# Designing a minibinder against an IraD/Gp25-like protein

The target is an IraD/Gp25-like domain-containing protein from Pseudonocardiaceae.

Target sequence: MAQPTAAINYPLEVTASGDFAMAAGSRRLEQSIRLILATYPGERPMRQDFGSRLRDFVFELCTSDNAAALAGEVRRAVAKWEPRVELTKVRVVQDTSVPGLVHLDVEYRVVATDEVRELTVPFHFNPDSDGS

Starting binder sequence: GLSPAERVENLAEEFREEFDELMEEYERSSSPELADEILALFASHDKAIDEAIDEFEKEAGDEDPEEVADWKLALFDLLEEKDDMEEQFAEAIQ

Computed backbone of the complex, before any changes:
Amino acid sequence: MAQPTAAINYPLEVTASGDFAMAAGSRRLEQSIRLILATYPGERPMRQDFGSRLRDFVFELCTSDNAAALAGEVRRAVAKWEPRVELTKVRVVQDTSVPGLVHLDVEYRVVATDEVRELTVPFHFNPDSDGS
Amino acid sequence: GLSPAERVENLAEEFREEFDELMEEYERSSSPELADEILALFASHDKAIDEAIDEFEKEAGDEDPEEVADWKLALFDLLEEKDDMEEQFAEAIQ
Repeated sequence: MAQPTAAINYPLEVTASGDFAMAAGSRRLEQSIRLILATYPGERPMRQDFGSRLRDFVFELCTSDNAAALAGEVRRAVAKWEPRVELTKVRVVQDTSVPGLVHLDVEYRVVATDEVRELTVPFHFNPDSDGS
Repeated sequence: GLSPAERVENLAEEFREEFDELMEEYERSSSPELADEILALFASHDKAIDEAIDEFEKEAGDEDPEEVADWKLALFDLLEEKDDMEEQFAEAIQ
């Protein structure tokens, strides 16, 4: 019945339920992280607390305290909503060529495989409240 | 013109339709070649999801909040449709 030949190029695993599943590839976990960070709580009707409050921080002054708080919220939200990864590094970096653009540099470990991966998530903040 | 949410919805529908065709034939024949086609479709779907999220991250700040909310729901659907298709394919391999 099951023919794994085609699966050689993609990871398949046997789940705890005994079914085959596509192992969560790097893209799927990365996609999950990106959507968690982009979604504010209340925006998913079936999961009212899903997401992150990054939006609260990105529009404020970029101070060392605010950057640390932003990184903390990234860690909290990803830990809660994507338990298949463990974040090992989170940096907040202003883009040198595009004013207002911020990059979240995220390093994470895939719990099932111990593979370490990186992603960069852009965030754009609007003009601050004092510059309006 | 199509809204960003409508473009993502159309994309999800296109992937679902193509998957359903390949899967119907795969369930009948269990052809390794069809399994390869399904896996290639998943790779295309992954790339499309990445590109849709990239576009959202670059462009959503310029849109009305209601449009952004619809856009996000469409992105979740696009991603979750792939999860559903992968589950269906994994069951068929059993």

All structures and binding effects here are computed estimates, and only experiments could confirm them.

## Trial 1: D54N

Problem: The starting binder is the first working design, against which replacements are judged. Its Asp54, in helix 2, forms a salt bridge with the target's Arg34. Is D54N predicted to weaken or strengthen its grip?

Solution: It weakens the predicted grip and is dropped. The variant cannot be placed reliably on the target. Asparagine keeps aspartate's size but lacks its charge, suggesting that Arg34 needs a negative partner here.

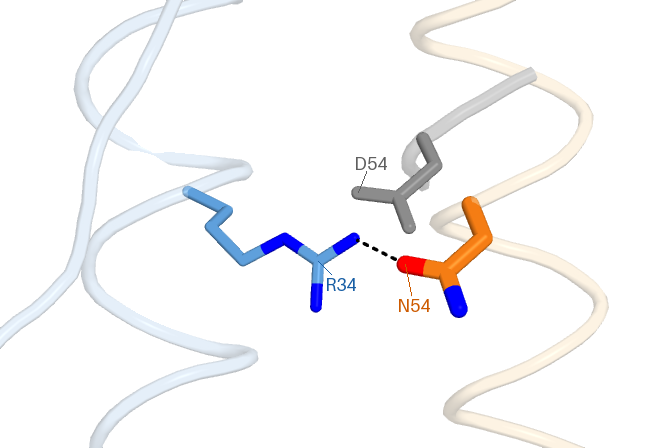
D54N beside the target's Arg34, with the old side chain gray, the new one orange and target residues blue. In every panel, a dashed line is a polar contact in that particular model; the text goes by what most predictions agree on, which may be fewer bonds.

## Trial 2: I49W/Q94I

Problem: The binder's Ile49, in helix 2, rests against the target's Gln31, and its terminal Gln94 against Phe20. Would I49W/Q94I help or hurt the modelled interaction?

Solution: It hurts greatly, leaving no dependable binding arrangement, and is discarded. Tryptophan may be too bulky beside Gln31, though either replacement could be responsible.

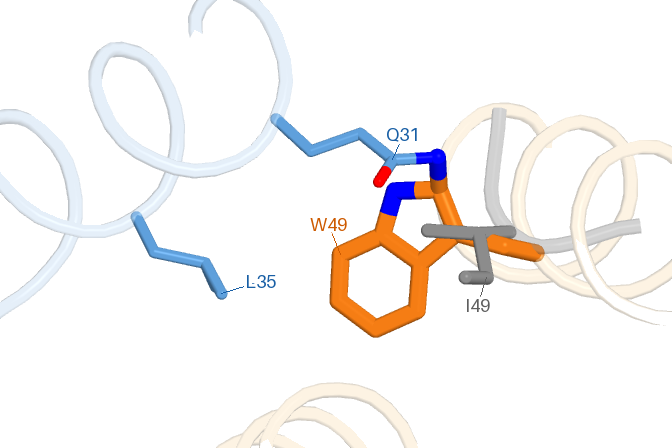
I49W with the target's Gln31 and Leu35.

## Trial 3: L75M

Problem: Leu75, in the binder's helix 3, lies against the target's Leu35. Is predicted binding tighter or looser after L75M?

Solution: Much looser, so Leu75 stays. The model settles on no convincing complex. Methionine is also hydrophobic, but its flexible, unbranched chain may fit Leu35 less snugly.

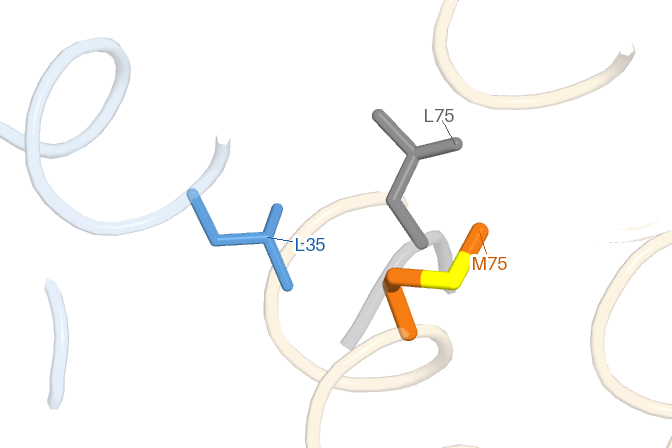
L75M with the target's Leu35.

## Trial 4: G61F

Problem: Gly61, in the binder's loop after helix 2, makes no lasting contact with the target. How would you characterise the predicted effect of G61F?

Solution: Highly favourable, and the variant becomes the working design. Phe61 packs against the target's His124. Its ring probably extends the interface onto a surface that glycine, with no side chain, cannot reach.

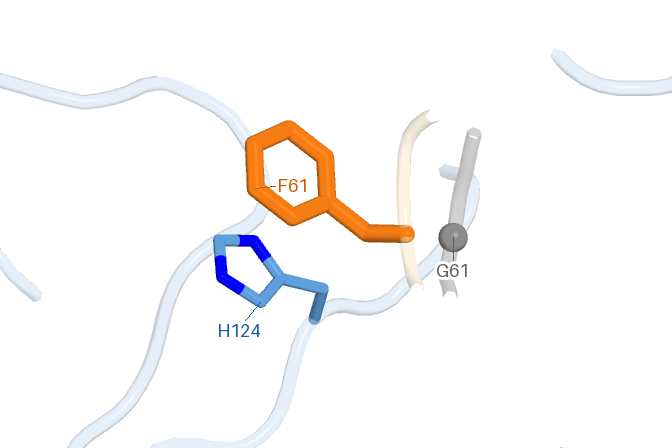
G61F with the target's His124.

## Trial 5: F42V/F61M

Problem: The binder's Phe42, in helix 2, touches the target's Tyr10, while Phe61 meets His124. Is predicted binding preserved, improved or reduced following F42V/F61M?

Solution: Sharply reduced, with the binder's placement uncertain, so both phenylalanines stay. Two contacts between aromatic rings are removed at once, and their separate costs are unknown.

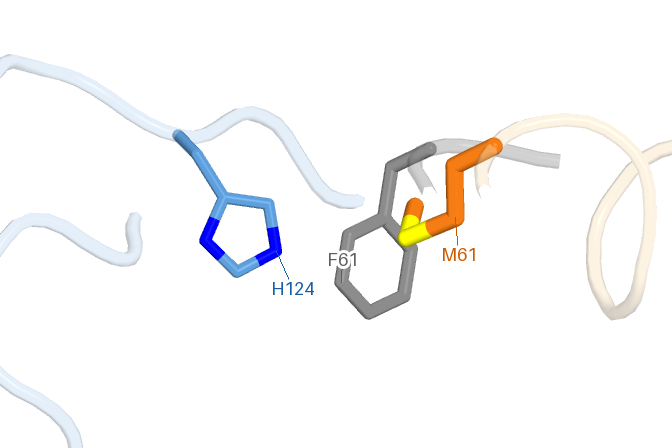
F61M with the target's His124.

## Trial 6: F56Y/E57A

Problem: In the binder's helix 2, Phe56 grazes the target's Ala38, and Glu57 pairs with Arg34 and touches Pro122. How does F56Y/E57A compare with the working design in predicted affinity?

Solution: It falls far short and is set aside. No trustworthy complex emerges. Alanine cannot form the salt bridge, a plausible cause, although tyrosine's added hydroxyl may also fit poorly.

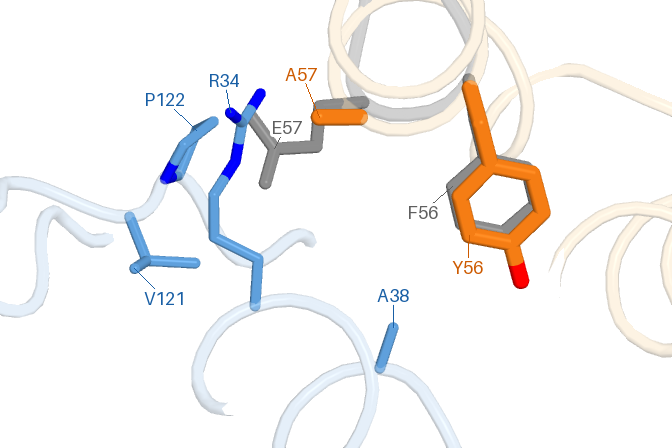
F56Y/E57A overlaid on the working design's pose, with the target's Arg34, Ala38, Val121 and Pro122.

## Trial 7: F61G/A90E

Problem: The binder's Phe61 lies on the target's His124, and Ala90, in helix 3, on Met22. Does F61G/A90E weaken or strengthen the computed grip?

Solution: It weakens it severely, giving no reliable placement, and is rejected. Returning to glycine presumably surrenders the gain from Phe61, and glutamate may also crowd the nonpolar Met22.

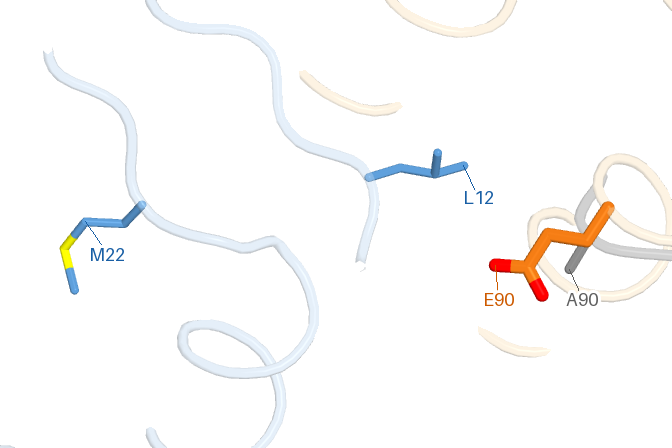
A90E with the target's Leu12 and Met22.

## Trial 8: L39V

Problem: Leu39, in the binder's helix 2, contacts the target's Ala6 and Tyr10. Would L39V help or hurt the predicted interaction?

Solution: It hurts, so Leu39 remains. Val39 keeps Tyr10 but loses Ala6, while the binder's Leu79 gains the target's Leu35. Shorter reach may matter in this design, or valine's branching near the backbone may suit the helix poorly.

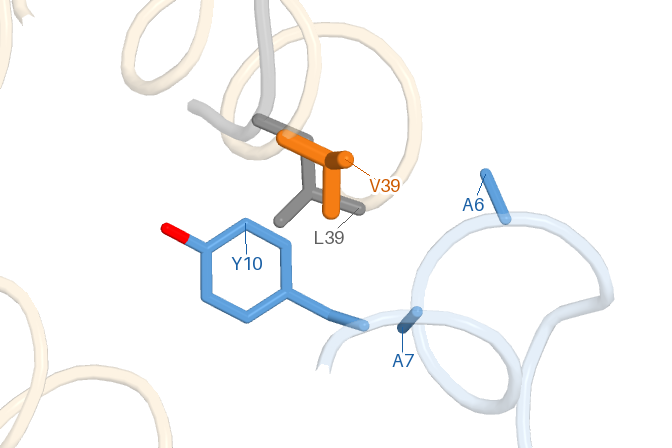
L39V with the target's Ala6, Ala7 and Tyr10.

## Trial 9: I49A/E80Q

Problem: The binder's Ile49 packs against the target's Gln31, and Glu80, in helix 3, forms a salt bridge with Arg44. Should we expect tighter or looser binding after I49A/E80Q?

Solution: Looser in the model, and the pair is dropped. Ala49 only brushes Gln31, and Gln80 holds no steady contact. The binder shifts, its Asp46 losing a hydrogen bond to Gln31 as its Leu79 reaches the target's Leu35. Lost packing and lost charge could both contribute.

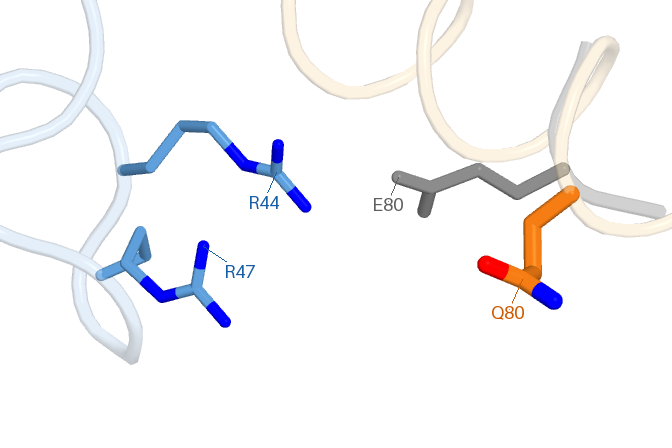
E80Q with the target's Arg44 and Arg47.

## Trial 10: L79M/E86F

Problem: In the binder's helix 3, Leu79 touches the target's Arg28 and Gln31, while Glu86 hydrogen-bonds to Tyr10 and touches Met22. How would you characterise the computed effect of L79M/E86F?

Solution: Very unfavourable, so neither is kept. The binder moves, and Met79 trades its old partners for the target's Leu35. Phe86 retains Met22 but cannot make the hydrogen bond. The extra hydrophobic surface apparently fails to repay these losses.

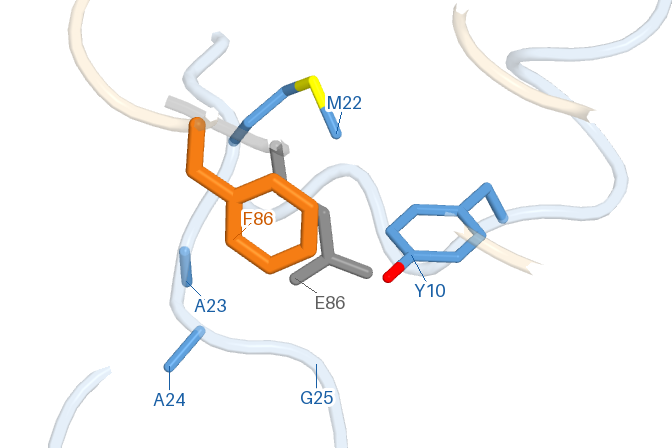
E86F with the target's Tyr10, Met22, Ala23, Ala24 and Gly25.

## Trial 11: I53V/E57I

Problem: Ile53, in the binder's helix 2, nestles among the target's Gln31, Arg34 and Leu35, and Glu57 meets Arg34 and Pro122. Is modelled binding preserved, improved or reduced following I53V/E57I?

Solution: Greatly reduced, with no credible docking, and the working design stands. Valine offers less packing surface and isoleucine cannot pair with arginine, so both may loosen the hold around Arg34.

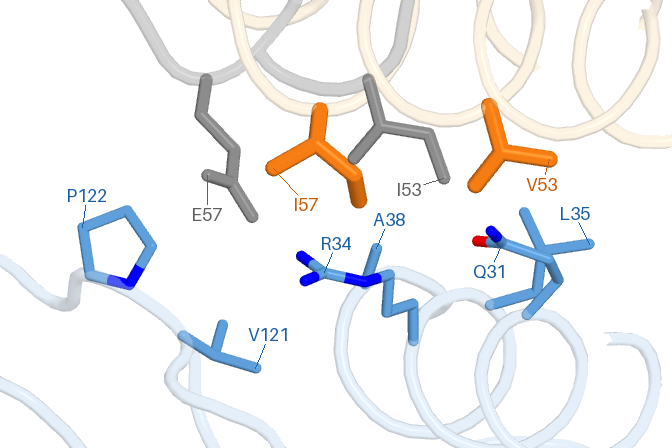
I53V/E57I with the target's Gln31, Arg34, Leu35, Ala38, Val121 and Pro122.

## Trial 12: E57V/E80N

Problem: The binder's Glu57 and Glu80 form salt bridges with the target's Arg34 and Arg44, respectively. How does the expected affinity of E57V/E80N compare with the working design's?

Solution: It falls far below, yields no dependable complex and is discarded. Neither new residue is charged. Every variant lacking Glu57 fares badly, which points to its salt bridge, though each carries a second replacement.

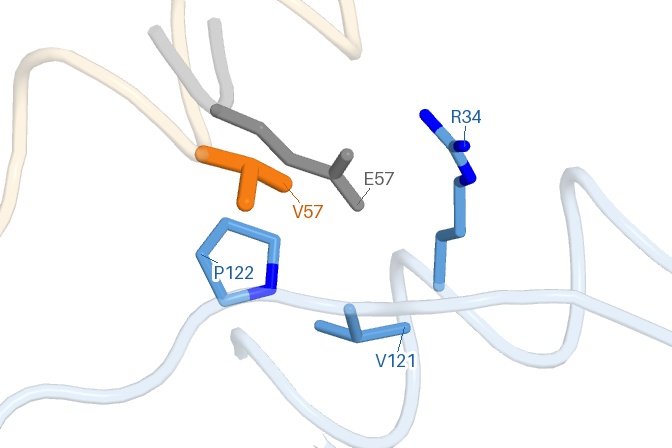
E57V with the target's Arg34, Val121 and Pro122.

## Trial 13: F56L/L73E

Problem: The binder's Phe56 skims the target's Ala38, and Leu73, in helix 3, skims Glu43, Arg44 and Pro45. Is F56L/L73E predicted to weaken or strengthen the grip?

Solution: It strengthens the predicted grip, and both replacements enter the working design. Leu56 lightly touches Leu35 and Ala38, and Glu73 brushes Arg44 and Pro45. The binder's Asp46 gains a salt bridge with the target's Arg27, and its Lys72 no longer sits near the like-charged Arg55, although its Leu79 loses Gln31. Better charge matching may explain the gain, but neither replacement can be credited alone.

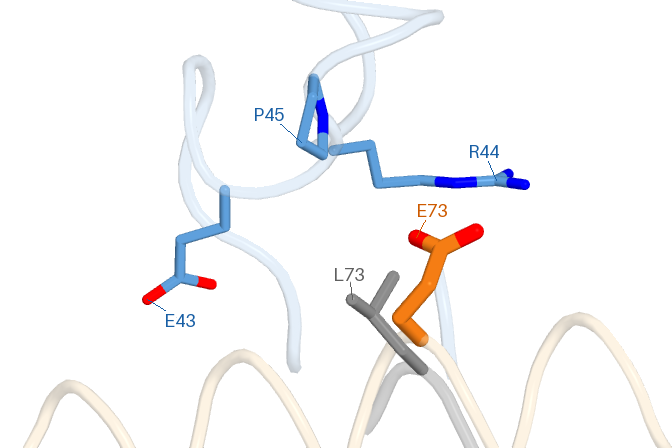
L73E with the target's Glu43, Arg44 and Pro45.

## Trial 14: I53L/L79T

Problem: The binder's Ile53 contacts the target's Gln31, Arg34 and Leu35, while Leu79 now touches only Arg28. Would I53L/L79T help or hurt the computed interaction?

Solution: It helps, and both are carried forward. Leu53 keeps all three partners, and Thr79 touches Leu35 as well as Arg28, though the binder's Asp46 loses its salt bridge with the target's Arg27. Packing around Leu35 may improve, or leucine may stabilise the helix. The contacts do not settle which.

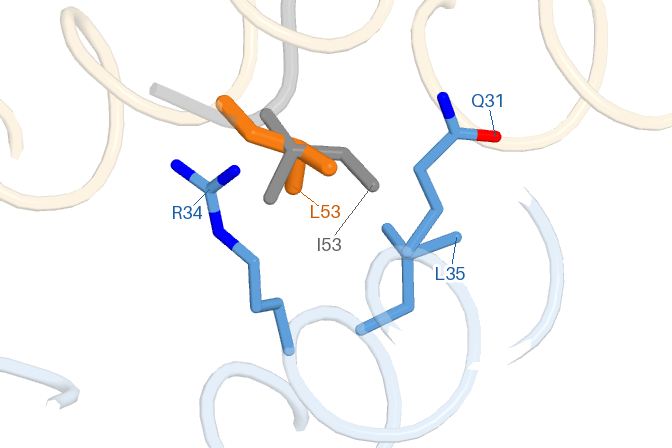
I53L with the target's Gln31, Arg34 and Leu35.

## Trial 15: F76A/Q94E

Problem: Phe76, in the binder's helix 3, packs against the target's Leu35, Thr39, Arg44 and Phe50. The binder's Gln94 touches Phe20 and hydrogen-bonds to its backbone. Is predicted binding tighter or looser after F76A/Q94E?

Solution: Looser, so neither is adopted. Ala76 reaches only Arg44, and Glu94 has no lasting partner. The binder's Ala69 and Lys72 pick up the target's Glu43 and Thr39, but its Thr79 and Ile93 lose Leu35 and Leu12. An emptied pocket and a released chain end may both contribute.

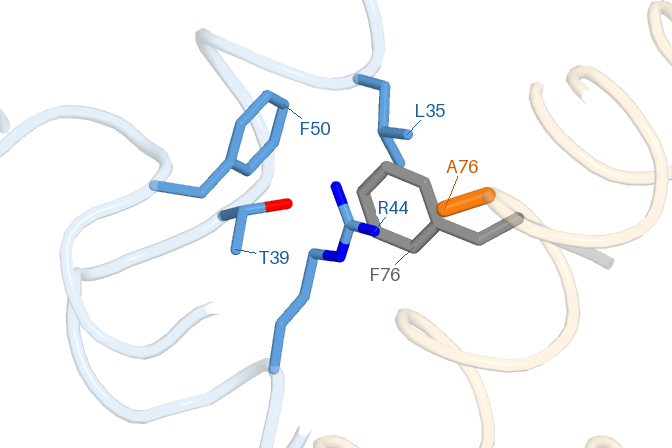
F76A with the target's Leu35, Thr39, Arg44 and Phe50.

## Trial 16: F61E/E73M

Problem: The binder's Phe61 rests on the target's His124, and Glu73 grazes Arg44 and Pro45. How would you characterise the modelled effect of F61E/E73M?

Solution: Unfavourable, and the pair is rejected. Glu61 touches and hydrogen-bonds to His124, and Met73 packs against Pro45, but the binder's Lys72 again approaches the target's Arg55. That repulsion, or the missing aromatic ring, may outweigh the new contacts.

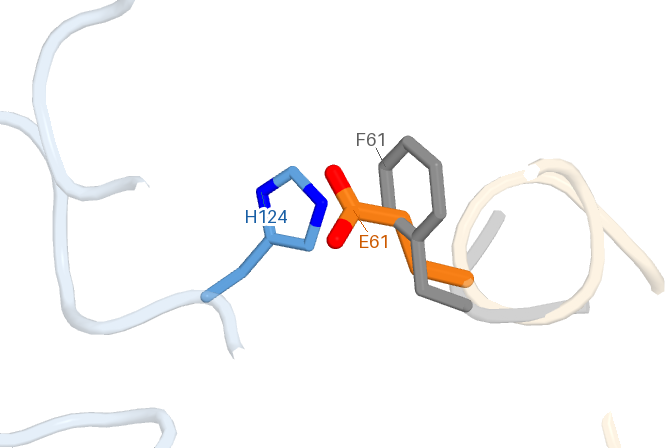
F61E with the target's His124.

## Trial 17: F76M

Problem: The binder's Phe76 sits among the target's Leu35, Thr39, Arg44 and Phe50. Is predicted binding preserved, improved or reduced following F76M?

Solution: Reduced, so Phe76 stays. Met76 touches the same residues, so the contacts alone do not explain the loss. A broad, rigid ring probably fills this site better than a flexible chain.

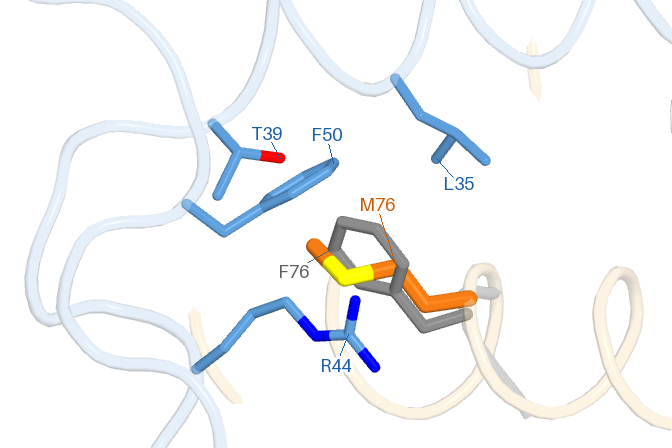
F76M with the target's Leu35, Thr39, Arg44 and Phe50.

## Trial 18: L39G

Problem: The binder's Leu39 now contacts only the target's Tyr10. How does L39G compare with the working design in predicted affinity?

Solution: It matches closely and is not adopted. Gly39 makes no steady contact, and the binder's Ile93 loses the target's Leu12. Leucine's remaining contact seems to add little. The earlier cost of valine may therefore reflect that design's different packing, or valine's own shape.

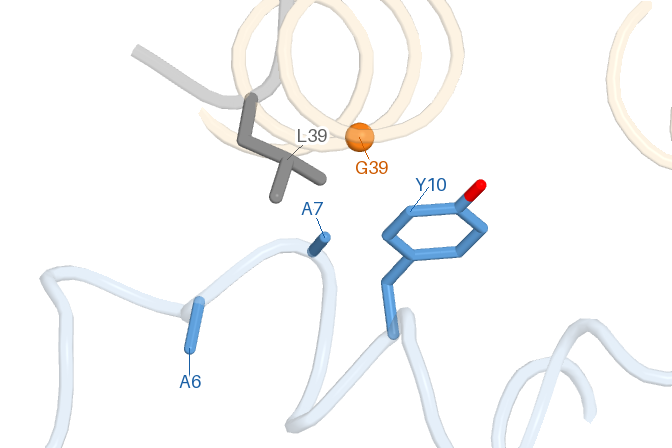
L39G with the target's Ala6, Ala7 and Tyr10.

## The resulting design

The best design comes from trial 14 and carries I53L/F56L/G61F/L73E/L79T. Its interface is modelled with confidence, and it is predicted to bind far better than the starting binder.

Final binder sequence: GLSPAERVENLAEEFREEFDELMEEYERSSSPELADEILALFASHDKAIDEALDELEKEAFDEDPEEVADWKEALFDLTEEKDDMEEQFAEAIQ

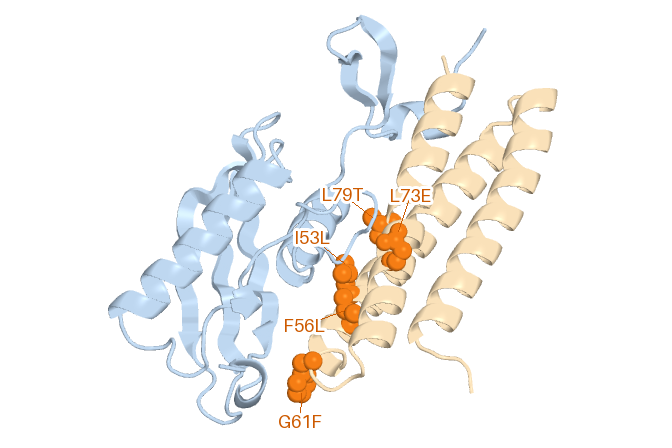
The whole final complex, with the target pale blue, the binder pale orange and side chains that differ from the start as orange spheres.

## What this target wants from a binder

The predictions favour closely fitted hydrophobic side chains around the target's Leu35: leucine at binder positions 53 and 75, and phenylalanine at 76, which also reaches Thr39, Arg44 and Phe50. A second phenylalanine, at binder position 61, gives a large predicted gain against the target's His124. The binder's Leu56, Glu73 and Thr79 are favoured too, though only as members of pairs.

Around this core, the models favour acidic residues facing the target's arginines: the binder's Asp50 at Arg27, Asp83 at Arg28, Asp54 and Glu57 at Arg34, and Glu80 at Arg44. Only Asp54 is tested alone. The binder's Lys72 pairs with the target's Glu43, its Ile49 packs against Gln31, and its Glu86, Ala90, Ile93 and Gln94 cover the strands bearing Leu12, Phe20 and Met22.

The predictions argue against neutralising the tested salt bridges, putting methionine at binder position 75 or 76, or giving up the ring at 61. More tentatively, they disfavour much larger or smaller residues at 49 and a bulky, charged one at 90. Position 39 tolerates glycine in the final design, although valine is predicted to weaken an earlier one.